Side-chain replacements in a minibinder against an Alistipes BACON domain-containing protein

The target was a BACON domain-containing protein from Alistipes.

Target sequence: MMNRRSGAGATMNLSSMKRLLLLVSIFMAISGESCSKQEDTPQEDPYLTVFPTELDFPYEGETIEVLVQSNAPLNFAWSPSPSKPDWLKMSATSSGFTFSAQENKTFYARGAMLMIYTNEINGKVSQSHIDFYQIGKPQN

Starting binder sequence: DERIERFLRELRERFGVEDPSAAAFPAPNGPVYTVVVDDDISDEEIARMQELARERGIRASINPA

Co-folded model of the target and the binder:
Amino acid sequence: MMNRRSGAGATMNLSSMKRLLLLVSIFMAISGESCSKQEDTPQEDPYLTVFPTELDFPYEGETIEVLVQSNAPLNFAWSPSPSKPDWLKMSATSSGFTFSAQENKTFYARGAMLMIYTNEINGKVSQSHIDFYQIGKPQN
Amino acid sequence: DERIERFLRELRERFGVEDPSAAAFPAPNGPVYTVVVDDDISDEEIARMQELARERGIRASINPA
């Protein structure tokens, strides 16, 4: 194989066999770079699409599905509070995520924002966000 | 994918996760997952779940609901 090893023949033989274990291991390990690397496809830049990005809930509460496409595991960051609002529940589906809002028993609207972002791939991150809004109970 | 289903079952049985779920996305080296677990699970437990995913060869993030 190693045609670039012009030397396999140029250098006399048994010094070139010194650490043949090393050469074979390195060839296997460098080509064993191949056992692991040759099975791996090069990483593509991360992408993320999220739809819709504005969820408006009735005061009664509702479950809304958000469609998501990506090529990476996703991470979440809530705001303004660092934790998820207690009136929202998230679940994963085959097509993305659902968000369920509890009934808003106050007459004040409430909201939150969720940033969604990929793991870093090729030094890049793809991100989007969802704005959540829930109207308050109507006054008679 | 049987491996993600087995992993989610392991989350239920070993960590007491009530309703684990996962989104699967295609990627060049096989699917990647975004796993959602109960929102009352500590960051320490989530870190242990992430370690388990790595041990099982599952490329995933683990997120509170």

All structures and binding outcomes here were predicted by computation, not measured.

1. Modelling suggested that two binder replacements, serine 61 to threonine and asparagine 63 to glutamine, greatly hindered recognition relative to the starting design, the first baseline. Both original residues, on the binder's third strand, had hydrogen-bonded to the backbone of target Leu74, and Asn63 had also rested against target Phe76. The candidate could not be placed reliably. Larger side chains may have upset these bonds, but neither replacement could be blamed alone.

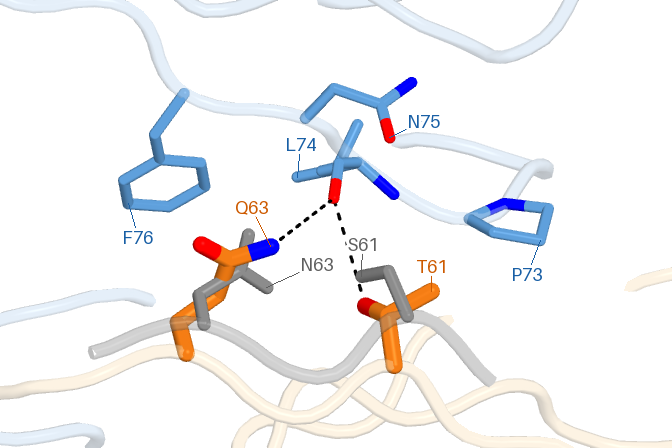
Serine 61 to threonine and asparagine 63 to glutamine, with old side chains in gray, new ones in orange and target Pro73, Leu74, Asn75 and Phe76 in blue. These views use one predicted model apiece and draw its polar contacts as dashes; a bond that most other predictions lack is treated as absent in the text.

2. Carrying threonine 34 to leucine, the binder was predicted to bind far worse than the baseline. From the second strand, Thr34 had hydrogen-bonded to the backbone of target Leu74 and nestled against target Leu74, Phe76 and Phe97. Leucine gave no dependable pose, probably because it removed the hydroxyl and added bulk.

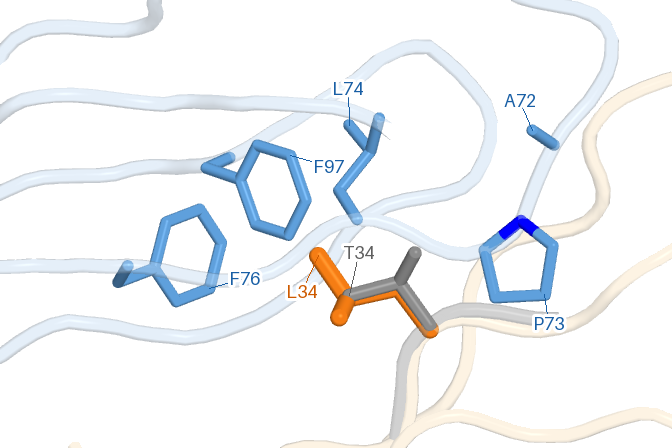
Threonine 34 to leucine, overlaid on the baseline pose, near target Leu74, Phe76 and Phe97.

3. The next replacement was serine 21 to glutamine. It severely hurt predicted binding. On the first strand, Ser21 had hydrogen-bonded to target Ser91 and to the backbone of target Ala92. Glutamine kept the backbone bond but merely lay against Ser91, suggesting that its longer reach suited this setting less well.

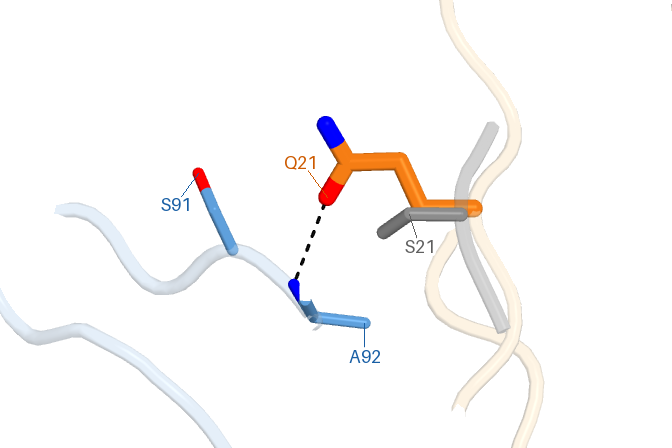
Serine 21 to glutamine beside target Ser91 and Ala92.

4. Changing asparagine 63 to glutamine and alanine 65 to leucine made the modelled hold much looser. Gln63 exchanged the bond to target Leu74 for bonds to target Asn75 and the Phe76 backbone. The terminal Leu65 met target Phe76, Lys84 and Met90, where alanine had made little contact. Elsewhere, the salt bridge to target Lys84 passed from binder Asp39 to Asp38, and binder Ser21 lost its bond to target Ser91. The new contacts apparently did not compensate for those displaced.

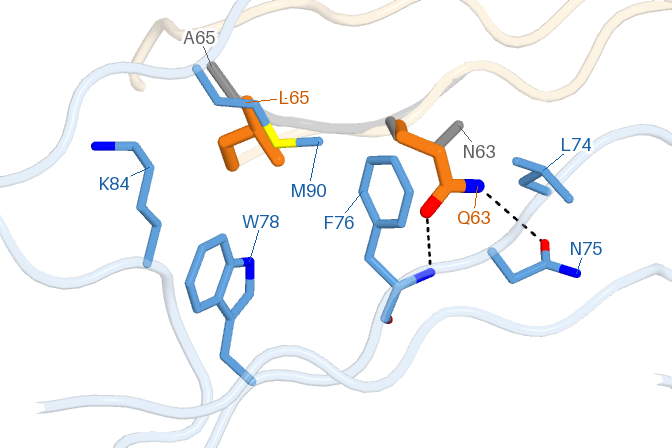
Asparagine 63 to glutamine and alanine 65 to leucine, with the old binder overlaid on the new pose, near target Asn75, Phe76, Lys84 and Met90.

5. With phenylalanine 25 to asparagine, the candidate was expected to rank far below the baseline. The first-strand ring had covered target Val68, Ser70 and Leu74, and without it no trustworthy pose emerged. A small polar amide was presumably a poor cover for this largely nonpolar patch.

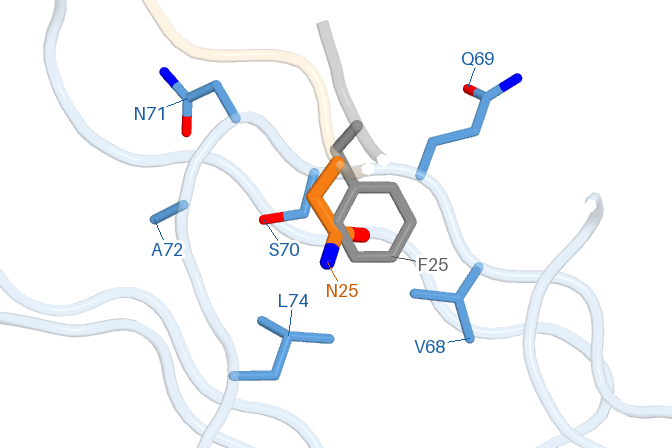
Phenylalanine 25 to asparagine, overlaid on the baseline pose, near target Val68, Ser70 and Leu74.

6. The model indicated that alanine 22 to phenylalanine, phenylalanine 25 to serine and tyrosine 33 to methionine together strongly impaired recognition. Binder Ala22 had only grazed target Ala92 and Thr93, as binder Tyr33 had target Pro73. The binding position again became uncertain. Loss of the Phe25 ring was the likeliest cause, given candidate 5, though it was not isolated here.

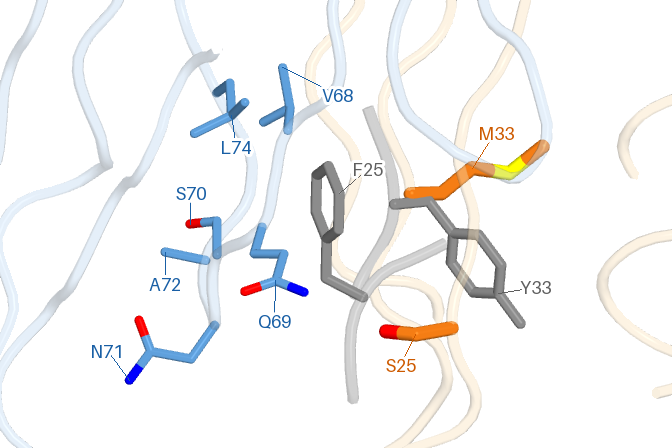
Phenylalanine 25 to serine and tyrosine 33 to methionine, overlaid on the baseline pose, with target Val68, Ser70 and Leu74.

7. Bearing alanine 23 to leucine, the binder was computed to bind far worse than the baseline. This first-strand position extended its contact from target Phe97 to Ser95 and Gly96 as well. However, binder Ser21 lost its bond to target Ser91, binder Pro28 left target Glu44, and binder Thr34 left target Phe76. Filling space locally seemed to carry a cost elsewhere.

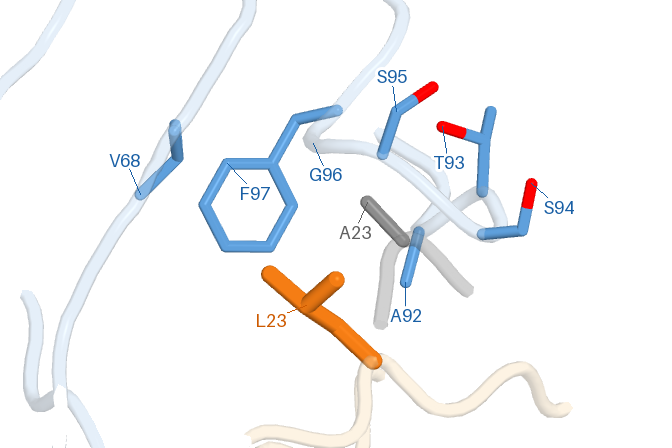
Alanine 23 to leucine near target Ser95, Gly96 and Phe97.

8. Next came alanine 23 to leucine with arginine 59 to aspartate. The pair helped predicted binding and entered the baseline. Leu23 now reached target Val68 besides Ser95, Gly96 and Phe97, while binder Thr34 stayed against target Phe76, joined by binder Val36. Only Asp59 distinguished this candidate from the previous one, so it made the difference. Its own contacts did not explain why, since both arginine and aspartate at this loop position only brushed target Pro73.

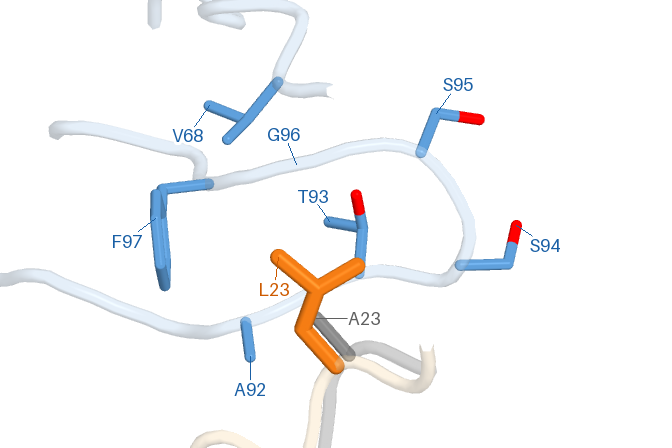
Alanine 23 to leucine near target Val68, Ser95, Gly96 and Phe97.

9. Changing serine 61 to isoleucine left the predicted hold much looser than the new baseline's. No reliable complex was found. Isoleucine lacked the hydroxyl that had bonded to the backbone of target Leu74, and its branching, shared with the threonine of candidate 1, may also have crowded the site.

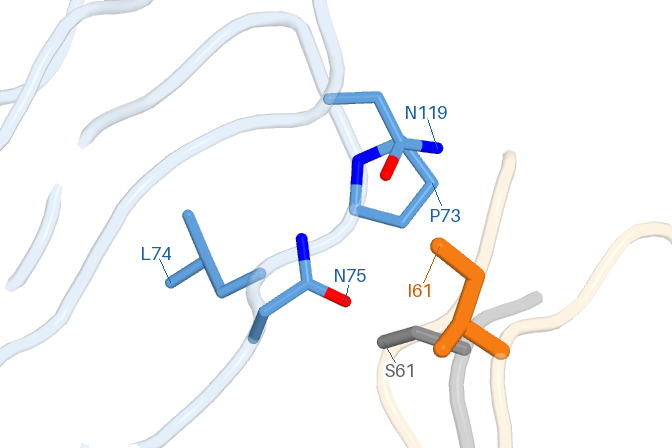
Serine 61 to isoleucine near target Pro73, Leu74 and Asn75.

10. With valine 32 to alanine and proline 64 to leucine, the candidate ranked far below the baseline in predicted binding. Second-strand Val32 had leaned on target Ala72 and Pro73, whereas alanine made no lasting contact. Binder position 64 remained peripheral. The pose shifted, and although binder Ser21 regained its bond to target Ser91, binder Thr34 lost its bond to target Leu74 and binder Phe25 left target Val68 and Gln69. Either the smaller side chain or the loss of proline's rigidity could have been responsible.

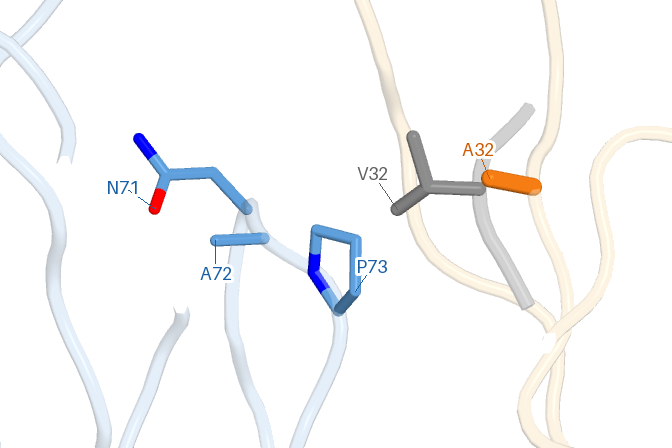
Valine 32 to alanine near target Asn71, Ala72 and Pro73.

11. Modelling suggested that leucine 23 to tyrosine greatly hindered recognition. Tyrosine kept leucine's partners, added target Leu74 and hydrogen-bonded to the backbone of target Val68. Binder Phe25, however, moved from target Val68, Gln69 and Leu74 onto the target loop from Asn71 to Pro73. The new ring appeared to have displaced its neighbour from a more valuable seat.

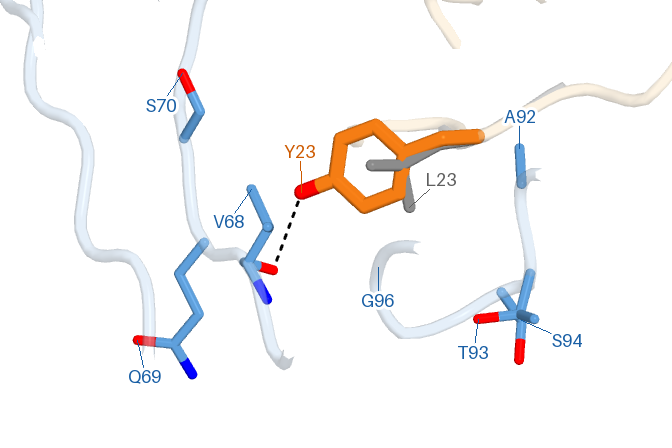
Leucine 23 to tyrosine near target Val68, Gln69, Ser70 and Gly96.

12. Carrying leucine 23 to asparagine, the binder was expected to bind far worse than the baseline. Leucine had lain against target Val68, Ser95, Gly96 and Phe97, but asparagine yielded no convincing pose. Because the two are similar in size, burying a polar amide was the more plausible problem.

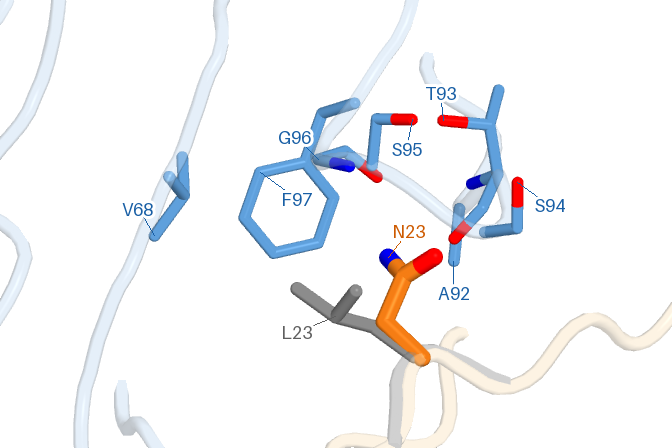
Leucine 23 to asparagine, overlaid on the baseline pose, near target Val68, Gly96 and Phe97.

13. The following replacement was valine 36 to leucine. It improved predicted binding and was carried forward. On the second strand, valine had touched target Phe76 and Phe97. Leucine retained both and reached target Met90, Ser91 and Ala92, while binder Leu23 gave up target Ser95. The extra carbon probably filled this mostly hydrophobic region more completely.

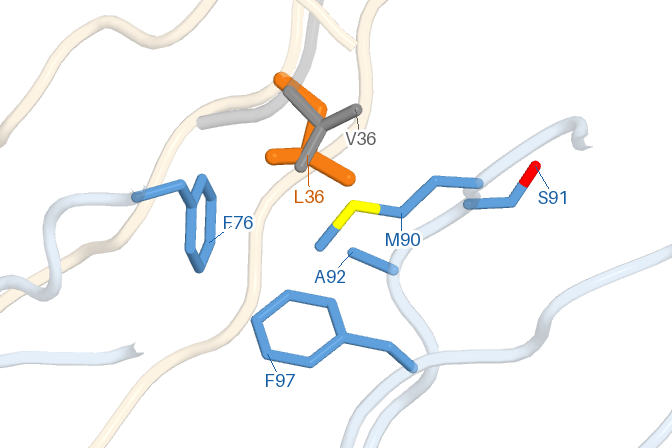
Valine 36 to leucine among target Phe76, Met90, Ser91, Ala92 and Phe97.

14. Changing serine 21 to glutamine, alanine 27 to glycine and isoleucine 41 to threonine tightened the modelled hold, and all three joined the baseline. Gln21 preserved the bond to the backbone of target Ala92 and settled against target Ser91 and Ala92. In the binder's loops, position 27 still only skimmed target Asn71, and position 41 had no steady partner. Unlike in candidate 3, Ser21 had already lost its bond to target Ser91, so glutamine may have had less to forfeit. No single replacement could be credited.

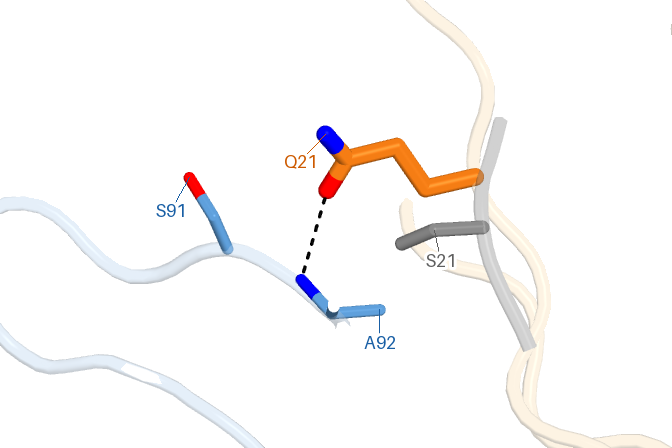
Serine 21 to glutamine beside target Ser91 and Ala92.

15. With leucine 23 to tyrosine and serine 61 to valine, the binder was predicted to rank far below the baseline. Leu23 had contacted target Gly96 and Phe97, while Ser61 had touched target Pro73 and bonded to the backbone of target Leu74. The candidate's placement was uncertain. Candidates 9 and 11 suggested that either replacement could have contributed.

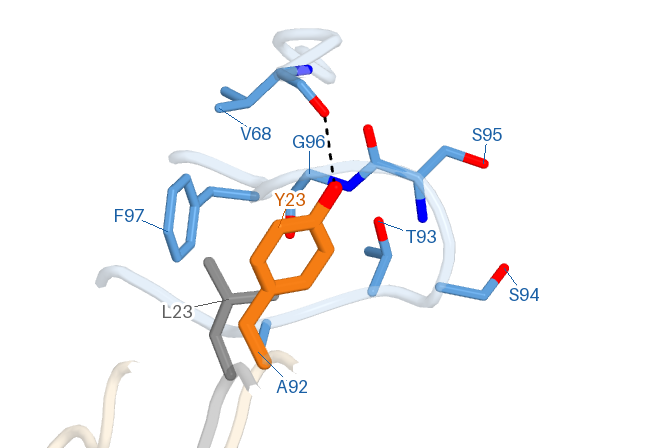
Leucine 23 to tyrosine near target Val68, Gly96 and Phe97.

16. The model indicated that alanine 22 to arginine, tyrosine 33 to phenylalanine and alanine 65 to tyrosine hindered recognition. Binder positions 22 and 33 stayed at the margin, while Tyr65 came to rest on target Met90. Binder Leu36 lost target Ser91 and Ala92, and binder Asp39 lost its salt bridge to target Lys84. A bulky terminal residue may have disturbed this edge, as perhaps in candidate 4, but it was never tested alone.

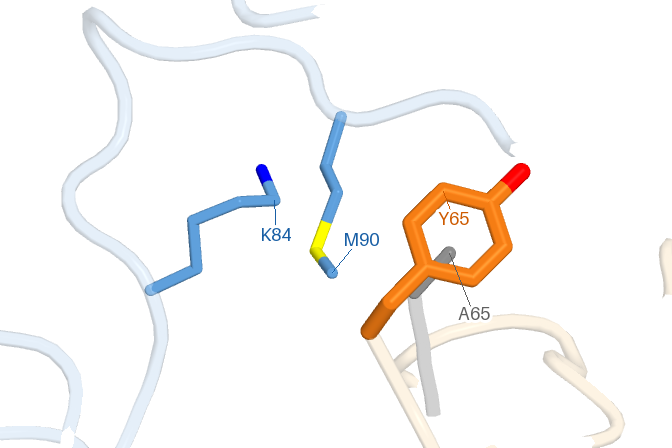
Alanine 65 to tyrosine near target Lys84 and Met90.

The best design overall was candidate 14, which had a confidently modelled interface and was predicted to bind far better than the start. It carried serine 21 to glutamine, alanine 23 to leucine, alanine 27 to glycine, valine 36 to leucine, isoleucine 41 to threonine and arginine 59 to aspartate.

Final binder sequence: DERIERFLRELRERFGVEDPQALAFPGPNGPVYTVLVDDDTSDEEIARMQELARERGIDASINPA

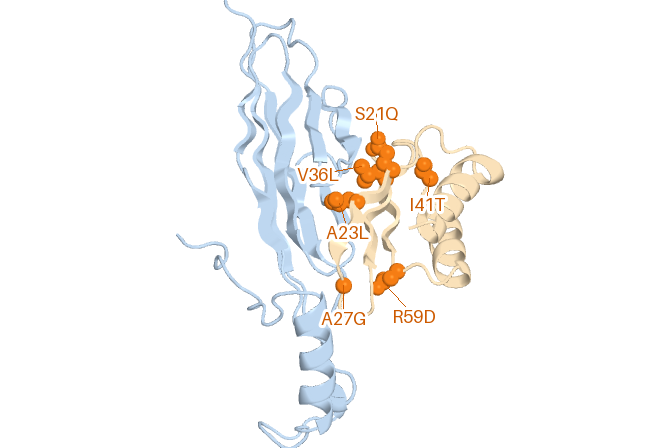
The final complex, with the target in pale blue, the binder in pale orange and side chains that differ from the start as orange spheres.

The predictions favored a binder whose strands combined hydrophobic cover with short polar side chains bonded to the target's backbone. The cover came from an aromatic Phe25 over target Val68 and Leu74, Val32 against target Ala72 and Pro73, and leucines at 23 and 36 around target Phe97. Binder Thr34, Ser61 and Asn63 all bonded to the backbone of target Leu74, and binder Asp39 paired with target Lys84. Two choices depended on context: Leu23 was favored only once Asp59 accompanied it, and Gln21, bonded to the backbone of target Ala92, only within a later combination.

The predictions disfavored enlarging the polar residues around target Leu74, putting small polar residues at binder position 25, and placing tyrosine or asparagine at 23. Less certainly, they argued against trimming position 32 or enlarging position 65. Added contacts tended to be favored when they left the established ones around target Leu74, Phe76 and Lys84 largely in place.